# Designing a minibinder for a nuclear transport factor 2 family protein

The target is a nuclear transport factor 2 family protein from Bacteroidota.

Target sequence: MRYTYMITAALALASLASCQQSNKEEAATNKAATTEIASSDELQKKFTEQTRNKEVVLAFYQQMFGDKDVTAVDTYILPDYIQHNPYVADGAEPFKQAAKGWFEGQPKTKIDVQRIAADGDLVFIHVRSKSATGKDVSVIDIFRLENGKIAEHWDAIQEVPEQSANAHPMF

Starting binder: SLEEAYEEMKKLLEDMEAKFSGKKGYDTLKQGIMAGARNGDMDSEEGAKIAIKKAKKMIKEFEESQQ

The two are predicted to dock like this:
């Protein structure tokens, strides 16, 4: 055999040296550990905020579009909400008023979420929906959050075509 | 049935397109109807029937605005 492996248990003998050298080494170790902890705390804060943002978007999407409950606007959306869909006006109040008309008489449904991701203050959600004729529609919504509230929205919408160049669904 | 509702909506949209395509404001009418459907309205026969009723009202109001 070309290799011989010695499984050596590395004994980390904690030997405390003299006062001054130990203090210098301990101080340097503490500074590095403090820097690593601060970096770990910053990463954890980022993940926590992104997780909360995904939860906010999921809750908003189901309450608003699934449950047809326009009070979701009051709960989740900033008053100066910025809209990039050319068919929907800016602002939380105009959106709420439009949604009242959209949802009038409509039954509750469960939103068919395919996937969700966060990057910084953005949340990307992929939803399977239906066209007016019952054909599947792929929807990507992008939300920007500020302090746990929805501040800005974009979307991209594509109906599933009759023919595909491949054997895979758009979901 | 849900399938019958899909066919009824399809015919309604085809008739609307034939009658009003190219008219001022038609794109807004069409997008309004399509937006409602995308919110799960067409997932059930109940929702689809309501969506058809709303679409007929919107089309009638648009037609009246053209006179």
């Amino acid at each position: 055999m070309r290799y011989t492996y010695m499984i050596t248990a590395a004994l980390a003998l904690a030997s405390l040296a003299s006062c001054q050298q130990s203090n210098k080494e301990e101080a340097a170790t503490n500074k590095a550990a403090t820097t690593e902890i601060a970096s770990s705390d910053e990463l954890q804060k980022k993940f926590t905020e992104q997780t909360r943002n995904k939860e906010v978007v999921l809750a908003f999407y189901q309450q608003m579009f699934g449950d047809k409950d326009v009070t979701a606007v009051d709960t989740y959306i900033l008053p100066d909400y910025i809209q990039h869909n050319p068919y929907v006006a800016d602002g939380a109040e105009p959106f709420k008023q439009a949604a009242k008309g959209w949802f009038e008489g409509q039954p509750k449904t469960k939103i068919d979420v395919q996937r969700i991701a966060a990057d910084g203050d953005l949340v990307f959600i992929h939803v399977r929906s239906k066209s007016a004729t019952g054909k599947d529609v792929s929807v990507i919504d992008i939300f920007r959050l500020e302090n746990g509230k929805i501040a800005e929205h974009w979307d991209a919408i594509q109906e599933v075509p009759e023919q595909s160049a491949n054997a895979h669904p758009m979901f | 049935s849900l399938e019958e509702a899909y066919e009824e909506m399809k015919k309604l949209l085809e008739d609307m397109e034939a009658k009003f395509s190219g008219k001022k404001g038609y794109d807004t009418l069409k997008q309004g109807i399509m937006a409602g459907a995308r919110n799960g309205d067409m997932d059930s026969e109940e929702g689809a029937k309501i969506a058809i009723k709303k679409a007929k009202k919107m089309i009638k109001e648009f037609e009246e605005s053209q006179q």

All structures and outcomes here are computed predictions rather than laboratory measurements.

## Helices 1 and 3

Q: In the starting template, the binder's I50 rests against target G105 and Q106. What does I50K do?

A: It is computed to be unfavorable. The candidate cannot be placed reliably on the target, so there are no new contacts to interpret.

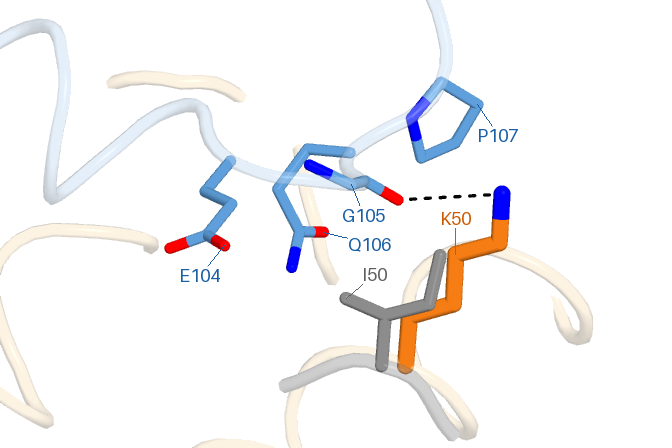
I50K near target E104 through P107, with the old side chain gray, the new one orange and target residues blue. These views use one predicted model apiece and draw its polar contacts as dashes; the text goes by what most predictions agree on, which may be fewer bonds.

Q: Binder L13 only grazes target A132 and T133. How does L13T fare?

A: The prediction is neutral, and the template stays. Threonine still brushes T133, and although contacts shift around binder A37 and R38, position 13 seems peripheral.

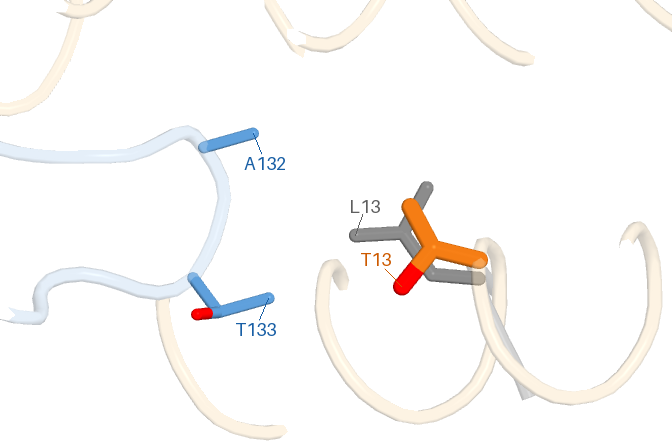
L13T beside target A132 and T133.

Q: Back at binder I50, against target G105 and Q106, what about I50T?

A: This substitution is computed to be favorable and enters the template. Threonine keeps both contacts and adds a hydrogen bond to the G105 backbone. A short polar side chain probably suits this loop's available backbone groups, although contacts also shift elsewhere.

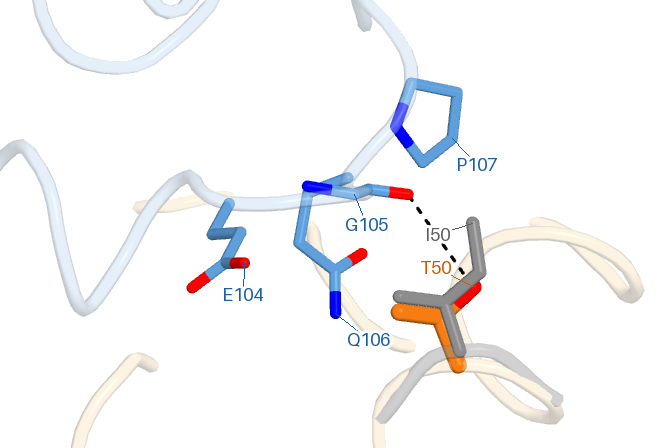
I50T with target E104 through P107.

Q: Binder A51, in helix 3, makes glancing contact with target Q106. What follows from A51G?

A: The computed result is essentially unchanged, so alanine stays. Glycine grazes Q106 too, suggesting that the methyl group contributes little.

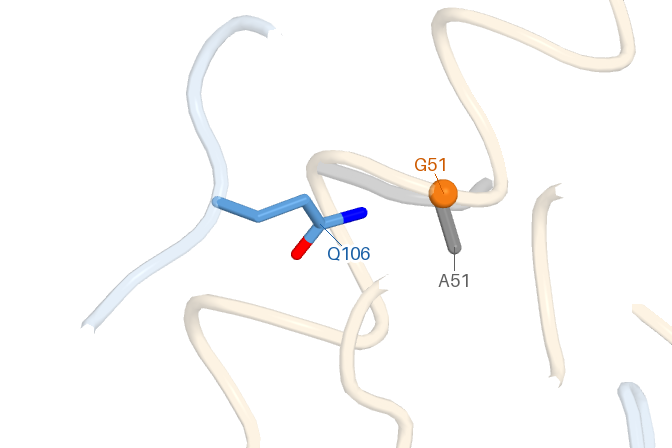
A51G next to target Q106.

## The loop after helix 2

Q: Binder D41 lies against target Q106. What happens with D41N?

A: It is computed to be strongly favorable, and the template now carries both I50T and D41N. N41 makes a backbone hydrogen bond with Q106, touches P107 and hydrogen-bonds to the backbone of target K108. The likely advantage is that an amide can donate hydrogen bonds to backbone carbonyls, which charged aspartate cannot.

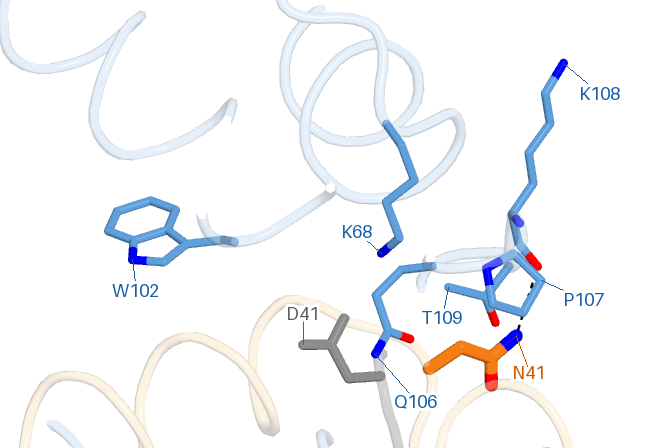
D41N among target K68, W102 and Q106 through T109.

## Helices 1 and 3 again

Q: Binder Y6 sits against target T133 and G134. What is the effect of Y6R?

A: The candidate is computed to be highly unfavorable. Arginine reaches the same residues, but binder R38 loses target I157 and binder E46 loses target P107. A flat aromatic ring may seat against this loop better than a flexible, charged chain.

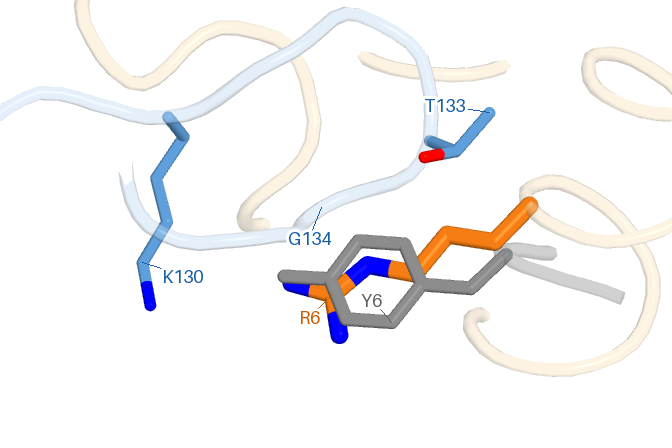
Y6R with target K130, T133 and G134.

Q: Binder K10 now just skims target T133. Where does K10R lead?

A: It comes out neutral and is not kept. Arginine preserves both the charge and the faint contact, so the target probably sees little difference.

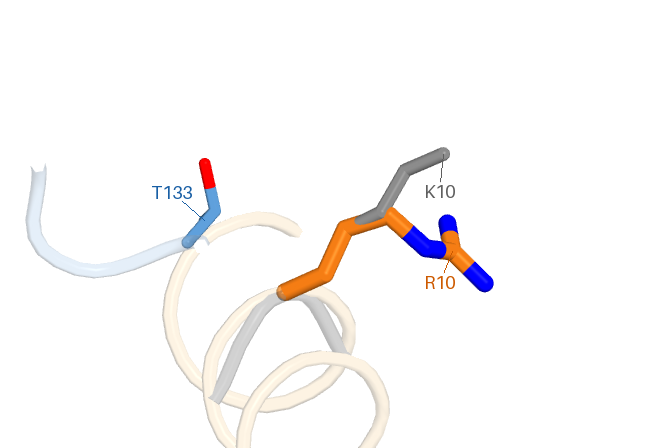
K10R beside target T133.

Q: Binder A51 still grazes target Q106. How does A51V compare?

A: Valine is computed to be very unfavorable. Its contact with Q106 remains marginal, but binder N41 loses its hydrogen bond to the target's K108 backbone. Since glycine was tolerated, the branched side chain may crowd the binder's own fold and displace that loop.

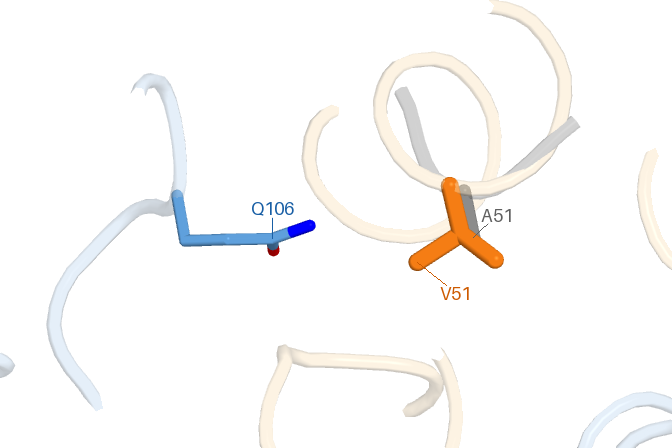
A51V next to target Q106.

## The end of helix 2 and the facing helix 3

Q: Binder N39 touches target F65 and W102 and forms a backbone hydrogen bond with K68. What does N39G bring?

A: The substitution is computed to be strongly unfavorable. Glycine makes backbone hydrogen bonds with target K68 and T109 but gives up the aromatic contacts, while binder R38 loses target S129 and I157. A side chain seems necessary to hold this segment in place.

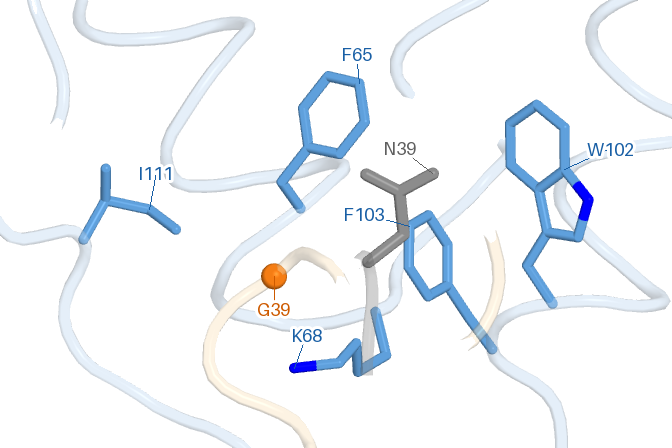
N39G among target F65, K68, W102, F103 and I111.

Q: Binder T50 contacts target G105 and Q106, hydrogen-bonding to the G105 backbone. What about T50N?

A: The outcome is computed to be neutral, and threonine remains. Asparagine touches G105 and hydrogen-bonds to Q106 and the backbone of target E104. Elsewhere, binder N41 reaches target T109 and binder D43 forms a salt bridge with target K130. Either compact polar residue appears to serve here.

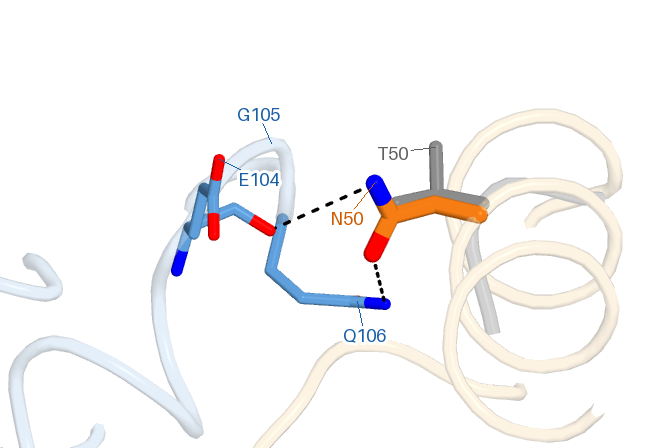
T50N with target E104, G105 and Q106.

Q: Binder R38 leans on target I157 and makes a backbone hydrogen bond with S129. How does R38K turn out?

A: It is computed to be highly unfavorable, with no dependable bound arrangement. Lysine retains the charge, so arginine's reach or flat guanidinium group may be what matters, but contacts cannot confirm this.

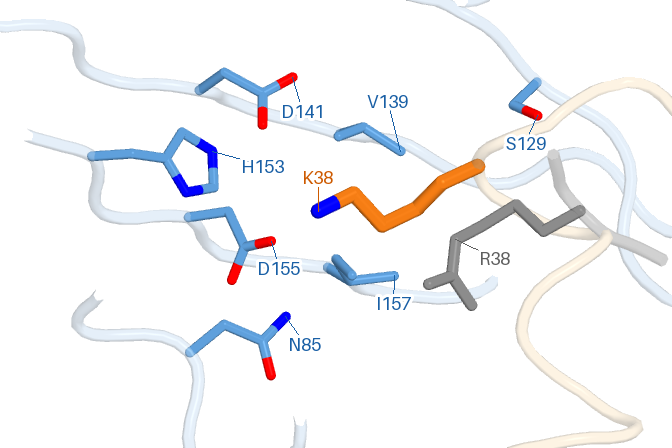
R38K laid onto the template's pose, near target S129, D141, D155 and I157.

Q: Returning to binder N39, with its contacts to target F65, K68 and W102, what does N39P do?

A: Proline is computed to be unfavorable. It touches target Y61, F65 and S129 but loses W102 and the K68 hydrogen bond, and binder R38 shifts away from S129 and I157. Its rigid ring probably reshapes the end of the helix.

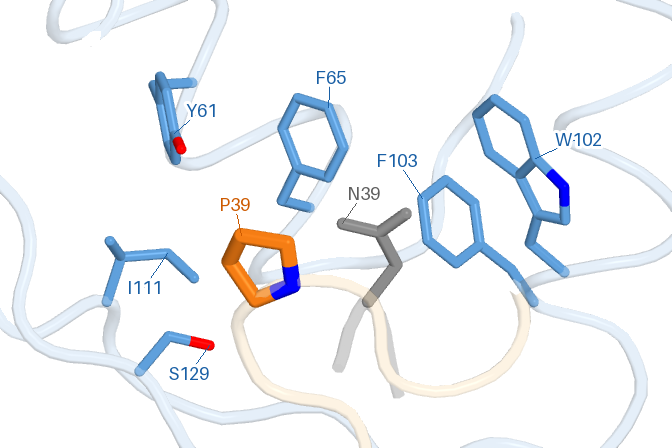
N39P among target Y61, F65, W102 and S129.

Q: With binder N39 again beside target F65, K68 and W102, how does N39D fare?

A: This candidate is also computed to be unfavorable. Aspartate keeps F65 and the K68 bond but loses W102, and binder N41 loses its backbone bond with target Q106 and its contact with P107. The shape hardly changes, so negative charge beside the aromatic rings is the likely problem.

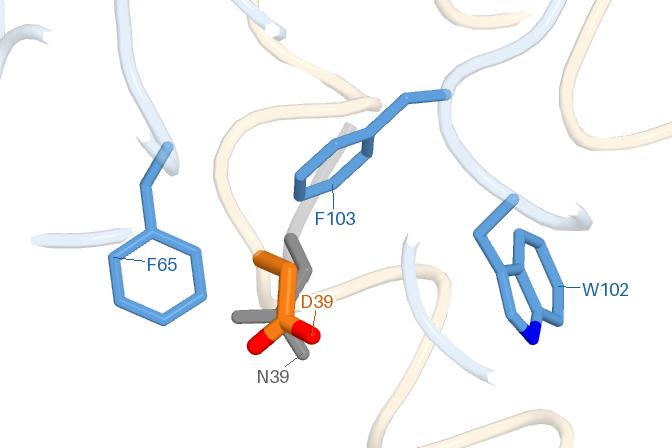
D39 in the N39D candidate, with target F65, W102 and F103.

Q: And what if N39W puts an indole at that same site by target F65, K68 and W102?

A: The computed effect is strongly unfavorable. Tryptophan keeps all of asparagine's partners, while binder G47 loses a backbone hydrogen bond with target Q106. Excess bulk is plausible, though the contacts do not explain so large a drop.

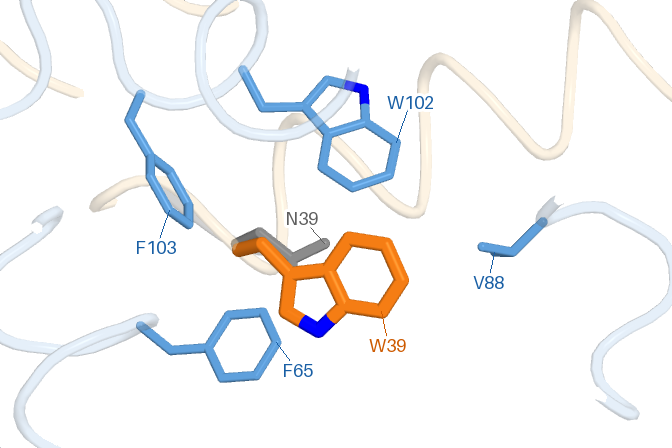
N39W among target F65, V88, W102 and F103.

## Around the target's A132 and T133

Q: Binder M34, in helix 2, rests on target A132. What comes of M34E?

A: Glutamate is computed to be favorable and joins the template. It keeps the contact and adds a hydrogen bond to the A132 backbone, which may outweigh the nearby negative charge of target E159. The N41–T109 contact and D43–K130 salt bridge also appear, but both accompanied the neutral T50N, so they are less convincing explanations.

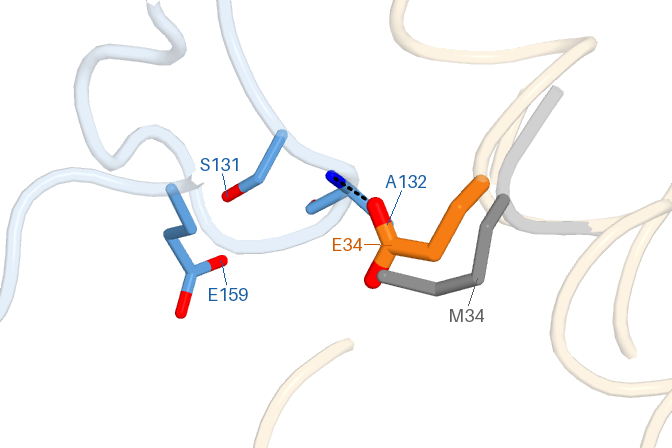
M34E with target S131, A132 and E159.

Q: Binder K10 makes only slight contact with target T133. What does K10L change?

A: The prediction is neutral, so lysine stays. Leucine sits more fully against T133, but extra contact at this edge apparently adds little.

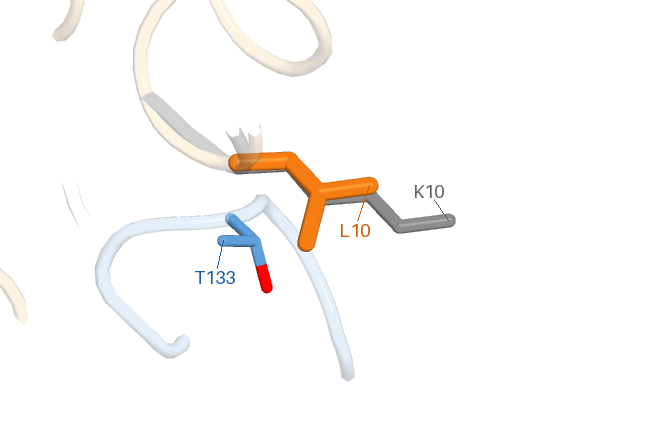
K10L beside target T133.

## What the target wants

The best design combines I50T, D41N and M34E. Together they are computed to be strongly favorable relative to the start, with a confidently predicted interface.

Final binder: SLEEAYEEMKKLLEDMEAKFSGKKGYDTLKQGIEAGARNGNMDSEEGAKTAIKKAKKMIKEFEESQQ

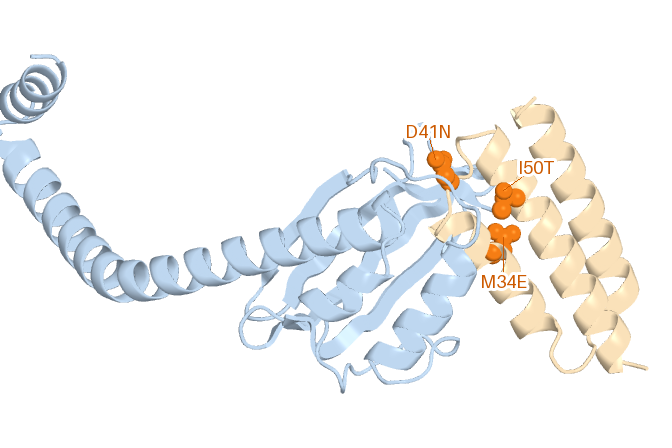
The final complex, with the target pale blue, the binder pale orange and the substituted side chains as orange spheres.

The predictions favor polar side chains that hydrogen-bond to the backbone of the target's loops. On the binder, that means asparagine at 41 for K108, threonine or asparagine at 50 for the E104–Q106 stretch, and glutamate at 34 for A132.

They also favor keeping binder Y6 against target T133 and G134, R38 by S129 and I157, and a modest, uncharged amide at 39 against F65 and W102. Position 51 does best when small, as alanine or glycine, while positions 10 and 13 tolerate the substitutions tried.

The choices to avoid, according to these predictions, are arginine at 6, lysine at 38 or 50, valine at 51, and glycine, proline, aspartate or tryptophan at 39.